A binder for this site on a tetratricopeptide repeat protein has to meet two kinds of chemistry at once. Helices present tryptophan, leucine, isoleucine and valine side chains, which are favorable to bury, but among them and in nearby loops lie polar and charged groups that give up water only at a cost. Everything said here about binding, structures and outcomes alike, comes from computational prediction rather than measurement.

The target sequence is: MKELSNVDPDLEQSIISIVEDGNVFNVNKNYSSALQNYQKAWALLPEPKLEWELISLWLSGSFYTTYFNLKDYENAKIWAHSKLAATSSDIDTGPYIDLGMVYYELGQYDEAYKYFNAAYECGKARAFKERPKKYLDFYLKETKQKDKK

The starting binder, a nanobody, is: QVQLVESGGSLVQPGGSLRLSCAASGRTSSIFATGWFRQAPGKEREFVAAIFSFGSRTNYADSAKGRFTLSRDNTKNTVYLQMNSLKPDDTAVYYCAASAMGLLSPRPELYDYWGQGTQVTVSS

In silico complex, binder last:
């Protein structure tokens, strides 16, 4: 992972400003304007876009949260995968939970289970804390059934 | 799960200085802003200051400008609030809060994680 501030600090500052403007739109539930800002910031990231420490993760998360709130789970899925790719820590369960949640909402339960299991192996039930109870309940039910086989 | 633990609250004389720490643990890569709020007895929780997790962006309440300074050490997942020229009106429980969205907002409802608080008392 590379730090954009070490390569081009003026560009990093510009991208941060654009994402923050998008986040203001997001708080006001103007999701269309929020996404336009995130797309503008994404276009400014140098290739490869997912190798920039913190900023790639932050921007991918901004996209994911916005699409998930819109219930646009196909686009939320794309950005959940980007979040996982931009994460440098194997013990961060957040991206795995996000992937599990989006696959669950798409009805893709085998994929949802796979990602929830990755999260559970790292953080057990604590990985699901402050998320809707249905996701942990789904995981535990599926685990119990698989253990019987 | 993100845990926030404040420390450094103490009794100090007017005009004195104090540094508060907010140490984060758990899913710290999901935190993009850290803020300080305070609550005096019988009053509502008041925004003090917030700092972005990378870059140089900060937001200070008018009551903090010129007296309080935020800094961070990302290697320790810790944010510091340096408080100078302390006044009796600064007496409060100080709370650390973290935002996954990364907004430097004065609105407490926009912060996802909260610490237990640390008491600062500026003696009369």
């Amino acid at each position: 992972m590379k730090e954009l501030s070490n390569v081009d600090p003026d560009l990093e500052q510009s991208i941060i400003s654009i994402v923050e403007d998008g986040n203001v739109f997001n708080v006001n539930k103007n999701y269309s304007s929020a996404l336009q800002n995130y797309q503008k910031a994404w276009a400014l990231l140098p290739e490869p876009k997912l190798e920039w420490e913190l900023i790639s993760l932050w921007l991918s998360g901004s996209f994911y949260t916005t699409y998930f709130n819109l219930k646009d789970y196909e686009n939320a899925k794309i950005w959940a995968h980007s979040k996982l790719a931009a994460t440098s820590s194997d013990i961060d369960t957040g991206p795995y939970i996000d992937l599990g949640m989006v696959y669950y909402e798409l009805g893709q339960y085998d994929e949802a289970y796979k990602y929830f299991n990755a999260a559970y192996e790292c953080g057990k039930a604590r990985a699901f804390k402050e998320r809707p109870k249905k996701y942990l309940d789904f995981y535990l039910k599926e685990t119990k059934q698989k253990d019987k086989k | 799960q993100v845990q926030l633990v404040e420390s450094g609250g103490s009794l100090v004389q007017p005009g004195g200085s104090l540094r508060l720490s907010c140490a984060a643990s758990g899913r710290t890569s999901s935190i993009f802003a850290t803020g300080w709020f305070r609550q005096a007895p019988g009053k509502e929780r008041e925004f003090v200051a917030a700092i972005f997790s990378f870059g140089s962006r900060t937001n200070y309440a008018d009551s903090a400008k010129g007296r309080f300074t935020l800094s961070r050490d990302n290697t320790k997942n810790t944010v510091y609030l340096q408080m100078n020229s302390l006044k009796p009106d600064d007496t409060a429980v100080y709370y650390c809060a973290a935002s996954a969205m990364g907004l430097l907002s004065p609105r407490p409802e926009l912060y996802d994680y909260w610490g237990q608080g640390t008491q600062v008392t500026v003696s009369s």

Residues are numbered sequentially along each chain, not by an antibody scheme. Each round makes one or more substitutions in the binder and compares the result with the template, the best design up to that point.

Round 1 tries F52L in CDR2, where the phenylalanine rests against the target's I16 and W58. As modeled, the substitution appears to leave binding unaffected, and the template stands. Leucine reaches both of the same residues, which suggests that a nonpolar side chain can serve here without being aromatic.

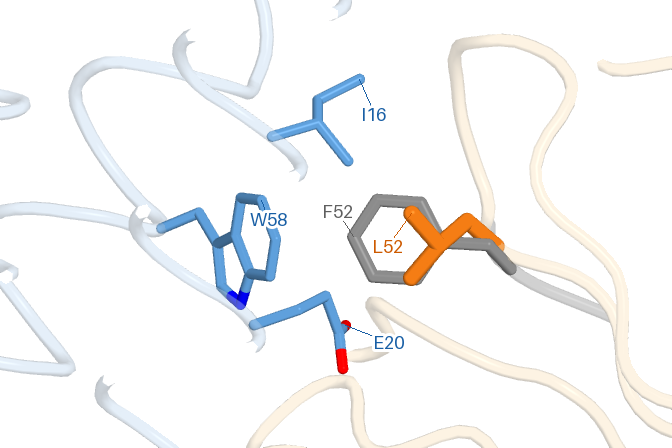
F52L beside target I16, E20 and W58, with the old side chain gray, the new one orange and the target's residues blue. Dashes in these pictures mark polar contacts in a single prediction; the text follows the consensus of the predictions, so the two can differ.

Round 2 tests G102N in CDR3, at a glycine that just grazes target E20 and W58. Predicted affinity falls far below the template's, so the substitution is dropped. The variant cannot be placed reliably on the target. Glycine may be needed because there is no room for a side chain, or because the loop takes a shape that other residues resist.

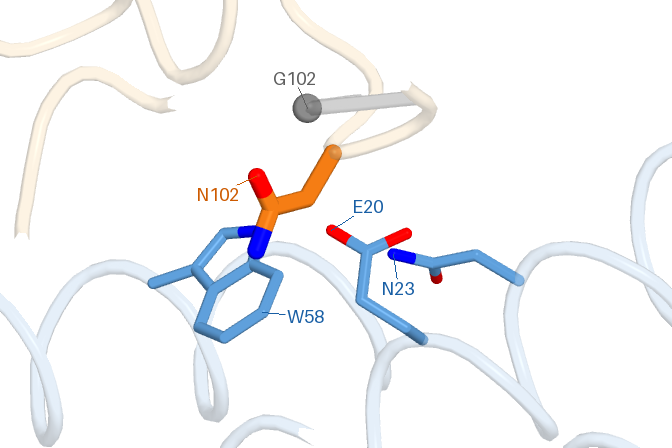
G102N laid onto the earlier design's pose, with target E20, N23 and W58.

Round 3 makes F54Y in CDR2. The phenylalanine sits among the target's I16, L54, I55 and W58. Carrying tyrosine, the nanobody is probably a much weaker binder, and the template is kept. No dependable binding geometry emerges. The only addition is a hydroxyl, which plausibly finds neither space nor a hydrogen-bond partner in this greasy patch.

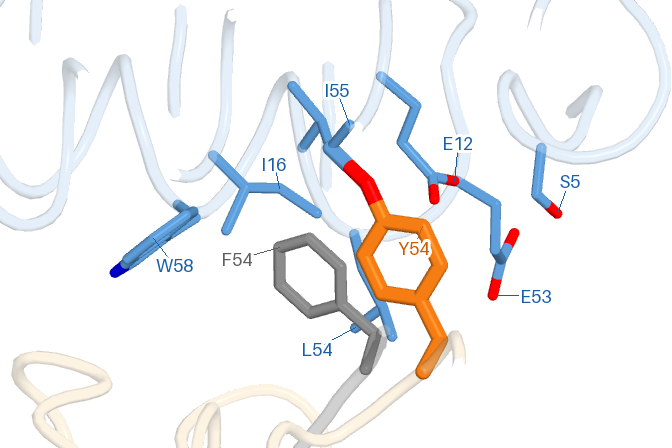
F54Y with target residues including I16, L54, I55 and W58.

Round 4 turns to CDR1 with R27S. The arginine lies against target T93, close to the like charge of target R131. In the model, this substitution appears to enhance binding, and the variant becomes the template. Serine lightly brushes target D92, T93 and G94. The backbone of binder S29 gains a hydrogen bond to D92, while binder R57 loses its contact with target E20. Removing the repulsion probably helps, and the smaller residue may let the loop settle closer.

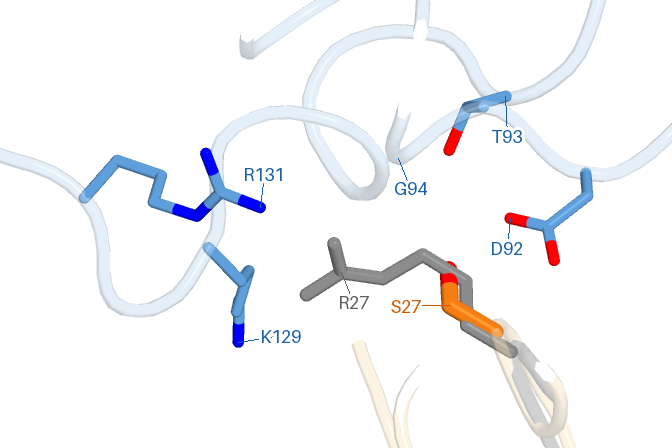
R27S with target D92, T93, G94, K129 and R131.

Round 5 tries F54L, again replacing the ring that contacts target I16, L54, I55 and W58. Computed affinity is sharply diminished, and the template is unchanged. The leucine keeps the target's L54 and I55 but loses I16 and W58. With these neighbors in the loop, the smaller side chain seems unable to span the patch.

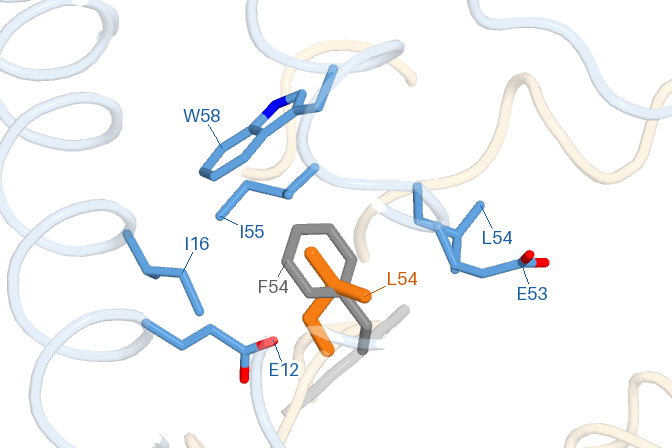
F54L with target residues including I16, L54, I55 and W58.

Round 6 combines S29G/L110P/Y113D. Binder S29 hydrogen-bonds to target D92 through both backbone and side chain, while in CDR3, L110 leans on target V27 and Y113 on target E130. With all three, the nanobody is expected to bind far more weakly, and none is kept. Its position on the target becomes uncertain. Losing a hydroxyl, constraining the backbone with proline and putting an acid beside E130 could each hurt, but their effects cannot be separated.

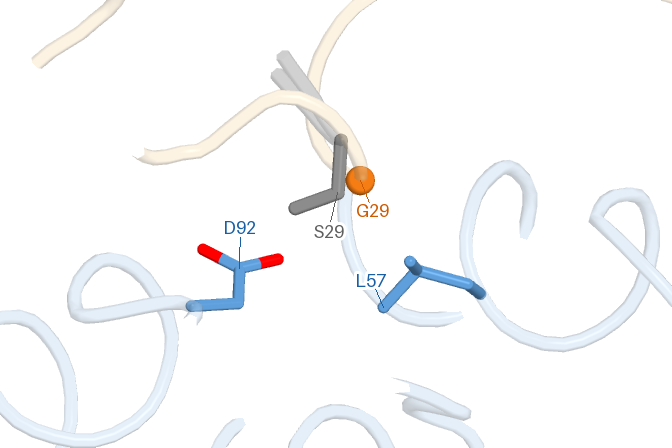
The S29G substitution with target L57 and D92.

Round 7 tests G102D, at the glycine that skims target E20 and W58. The modeled change appears to impair binding severely and is discarded. No trustworthy complex is obtained. A negative charge near E20 may be unwelcome, but neutral asparagine fares badly too, so crowding or backbone strain is the simpler explanation.

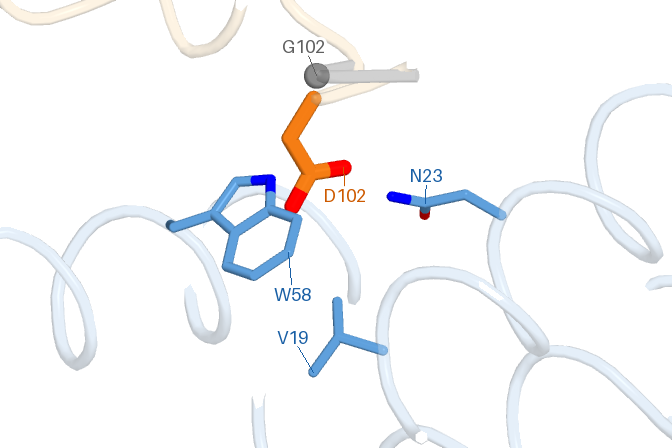
G102D laid onto the earlier design's pose, with target V19, N23 and W58.

Round 8 makes G102A/L103P/R107G, all in CDR3. Besides the glycine near target E20 and W58, this replaces a leucine lying against target N23 and an arginine in faint contact with target V27. Predicted affinity drops steeply, so the template stays. The model finds no convincing placement. Changing a glycine and introducing both a proline and a new glycine could reshape the loop, so this round does not show whether alanine alone would fit.

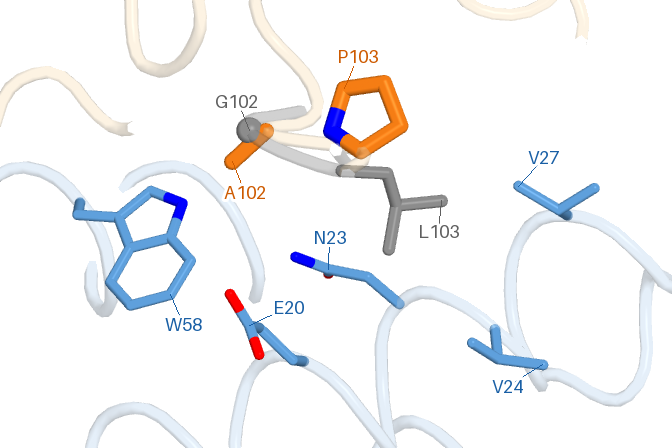
L103P and G102A laid onto the earlier design's pose, with target E20, N23, V24, V27 and W58.

Round 9 brings together S29G/F52W/L103Y. The serine bonds to target D92, the phenylalanine meets target I16 and W58, and the leucine meets target N23. This variant is probably a far weaker binder than the template and is set aside. How it would sit on the target is unresolved. The larger rings may crowd the interface, or the missing serine hydroxyl may matter, but no single substitution can be blamed.

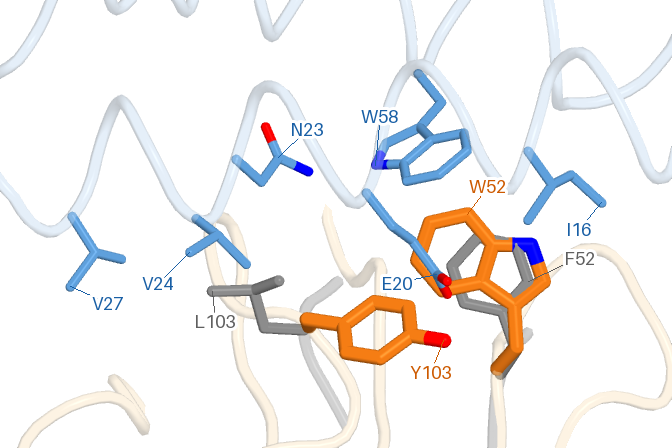
L103Y and F52W laid onto the earlier design's pose, with target I16, E20, N23, V24, V27 and W58.

Round 10 tries Y113F, where the tyrosine lies along target E130. In the model, binding appears essentially unaffected, and the template keeps its tyrosine. Phenylalanine makes the same contact, so the hydroxyl seems to contribute little.

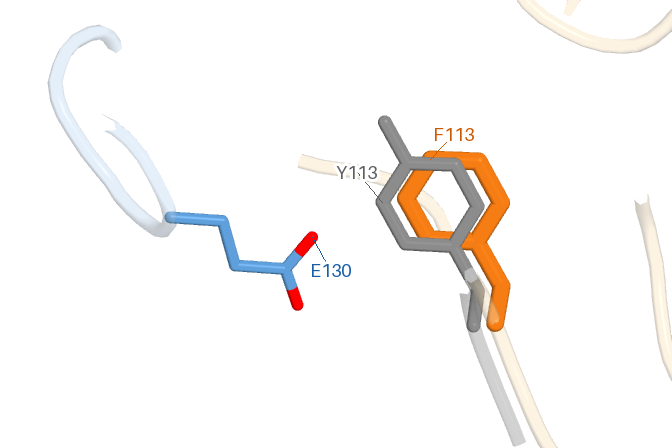
Y113F beside target E130.

Round 11 tests T28P in CDR1, at a threonine with no consistent contact with the target. Predicted affinity improves, and this variant is the new template. The proline itself only brushes target D92, but hydrogen bonds appear elsewhere. The backbone of binder G26 pairs with that of target T93, and framework residue Q1 trades a side-on contact with target K129 for backbone hydrogen bonds involving target R126 and E130. Proline restricts backbone rotation, so it may hold CDR1 in a shape that suits the target's loops.

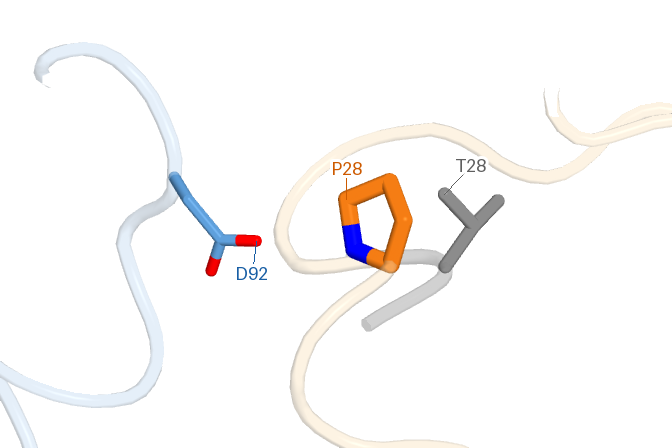
T28P beside target D92.

Round 12 rewrites part of CDR2 with F52L/S53Y/F54L. Binder F52 contacts target I16 and W58, S53 grazes the target's L54, and F54 contacts target I16, L54, I55 and W58. Carrying this set, the nanobody is probably a stronger binder, and it takes over as the template.

Binder L52 now touches W58 alone, Y53 still only grazes the target's L54, and binder L54 reaches I16, I55 and W58. Hydrogen bonds form from the backbone of binder G55 to target Q13 and from binder R57 to target S17. Binder L103 gains contact with target V27 as M101 loses it, and R57 loses a nonpolar contact with target E20. Since F52L alone was neutral and F54L alone was very unfavorable in earlier templates, the gain probably depends on context, perhaps a reseating of the whole loop.

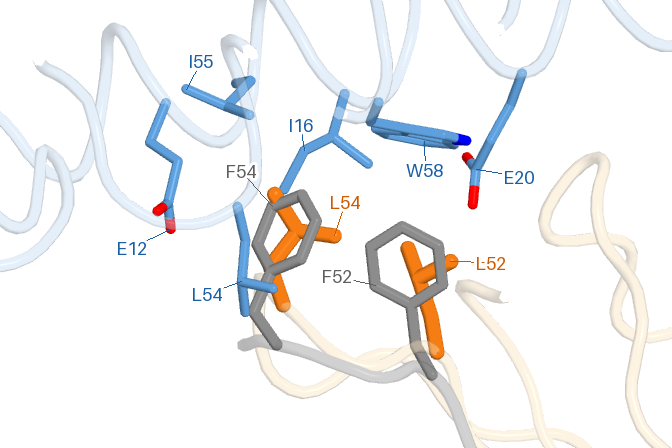
F54L and F52L with target E12, I16, E20, L54, I55 and W58.

Round 13 makes Y53N, replacing a tyrosine that has only marginal contact with the target's L54. The modeled substitution appears to impair binding greatly, so the tyrosine stays. Asparagine keeps the marginal contact, but the hydrogen bonds from binder G55 to target Q13 and from binder R57 to target Q13 and S17 disappear. The tyrosine therefore seems to act indirectly, perhaps by supporting the loop shape that positions those residues.

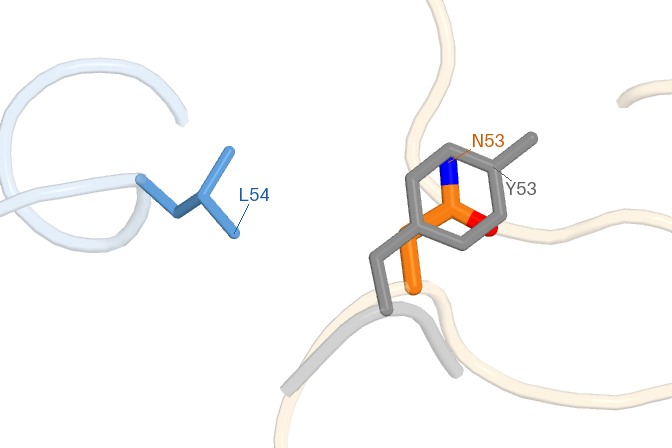
Y53N beside the target's L54.

Round 14 tries Y113F on the current template, where the tyrosine still rests on target E130. Computed affinity is retained at about the same level, and the substitution is not adopted. Phenylalanine preserves the contact, and binder M101 regains target V27. Once again, the hydroxyl looks dispensable.

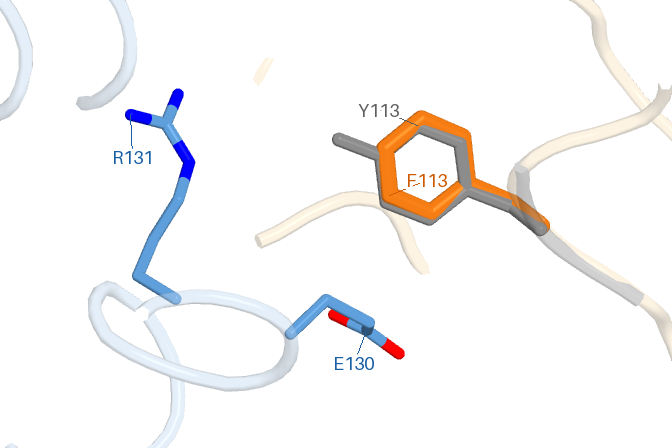
Y113F with target E130 and R131.

Round 15 tests S30D in CDR1, where the serine lightly touches target K83 and G94. With aspartate, the nanobody is expected to bind much more weakly, and the template is kept. No reliable arrangement of the complex is found. The old contacts do not explain this, since a nearby lysine might have welcomed an acid. Repulsion from target D92, which lies against this loop, is one possibility.

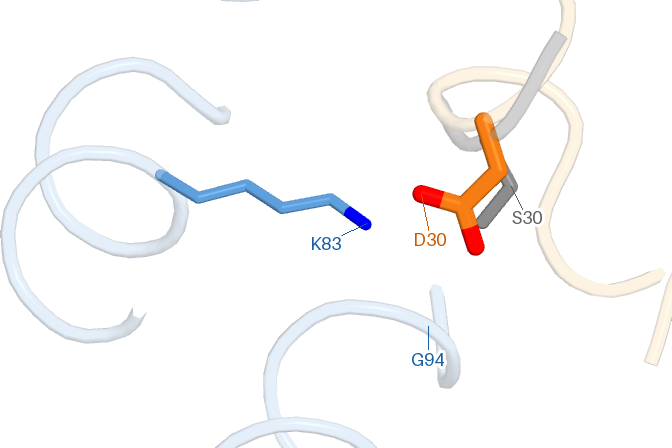
S30D laid onto the earlier design's pose, with target K83 and G94.

Round 16 makes L52Y, at the leucine that rests on target W58. In the model, this appears to weaken binding drastically, and leucine is retained. The variant has no well-defined placement. Phenylalanine served here in earlier templates, so aromaticity is unlikely to be the trouble. The hydroxyl may be poorly accommodated, or the altered loop may leave less room.

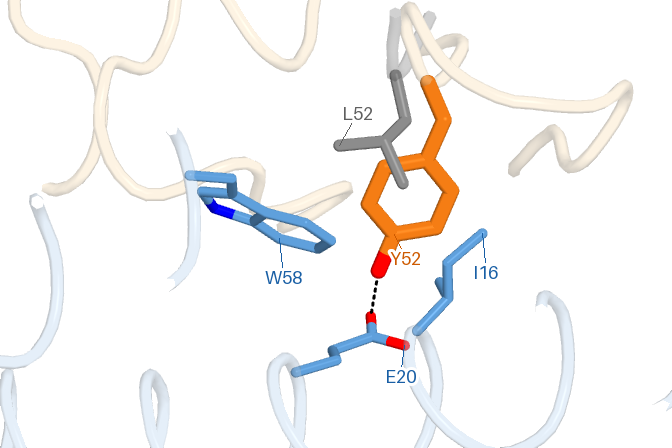
L52Y with target I16, E20 and W58.

Round 17 tries L54W, replacing the binder leucine that sits against target I16, I55 and W58. Predicted affinity is far lower than the template's, and the substitution is dropped. The model cannot settle on a bound arrangement. Tryptophan, like tyrosine, is larger than phenylalanine and carries a polar group, and either feature could be a poor match for this patch.

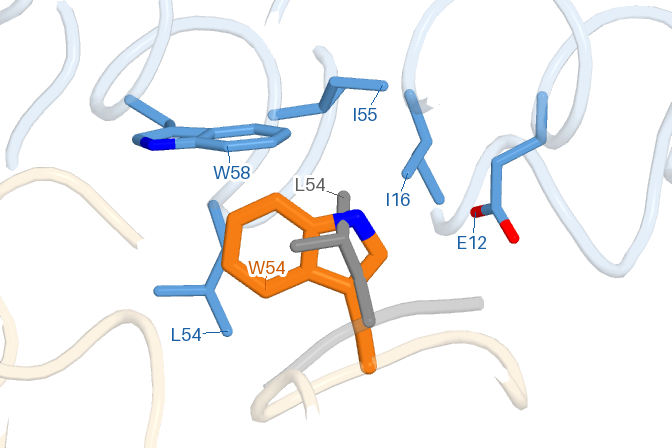
L54W with target E12, I16, L54, I55 and W58.

The best design overall is the template from round 12, which carries R27S/T28P/F52L/S53Y/F54L. It is predicted to bind far better than the starting nanobody, and its interface is modeled with confidence.

Its sequence is: QVQLVESGGSLVQPGGSLRLSCAASGSPSSIFATGWFRQAPGKEREFVAAILYLGSRTNYADSAKGRFTLSRDNTKNTVYLQMNSLKPDDTAVYYCAASAMGLLSPRPELYDYWGQGTQVTVSS

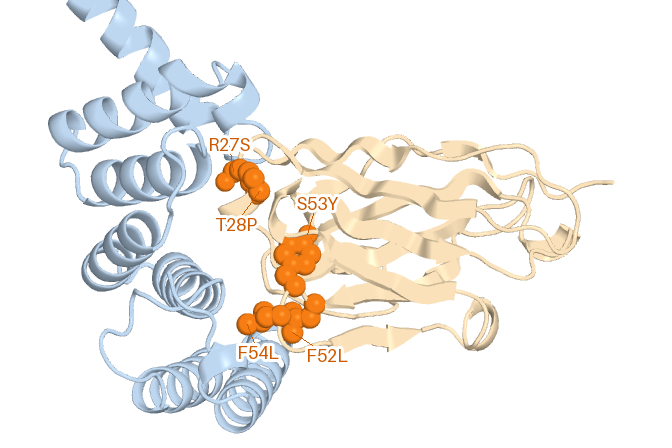
The whole final complex, with the target pale blue, the binder pale orange and the side chains that differ from the start as orange spheres.

For this target, the predictions favor a nonpolar center built around its W58 and the neighboring I16, I55 and L57, covered by binder F32, L52 and L54. Positions 52 and 54 suit leucine or phenylalanine, although leucine at 54 succeeds only alongside L52 and Y53. Tyrosine at 53 appears to support the adjacent polar contacts, in which binder G55 bonds to target Q13, and binder R57 bonds to Q13 and S17 and forms a salt bridge with E20.

In CDR1, the models favor small hydrogen-bonding side chains, with S27 and S29 engaging target D92 and a proline between them. Binder Q1 adds backbone bonds at target R126, K129 and E130. In CDR3, the backbone of M101 bonds to target N23 and W58, glycine is preferred at 102, L103 and L110 cover target V27, and either tyrosine or phenylalanine at 113 can rest on target E130.

The predictions argue against arginine at binder position 27, near target R131, and against aspartate at 30, asparagine at 53, tyrosine at 52, tyrosine or tryptophan at 54, and asparagine or aspartate at 102. Several of these positions hardly touch the target, so a residue's likely effect on loop shape deserves as much attention as its direct contacts.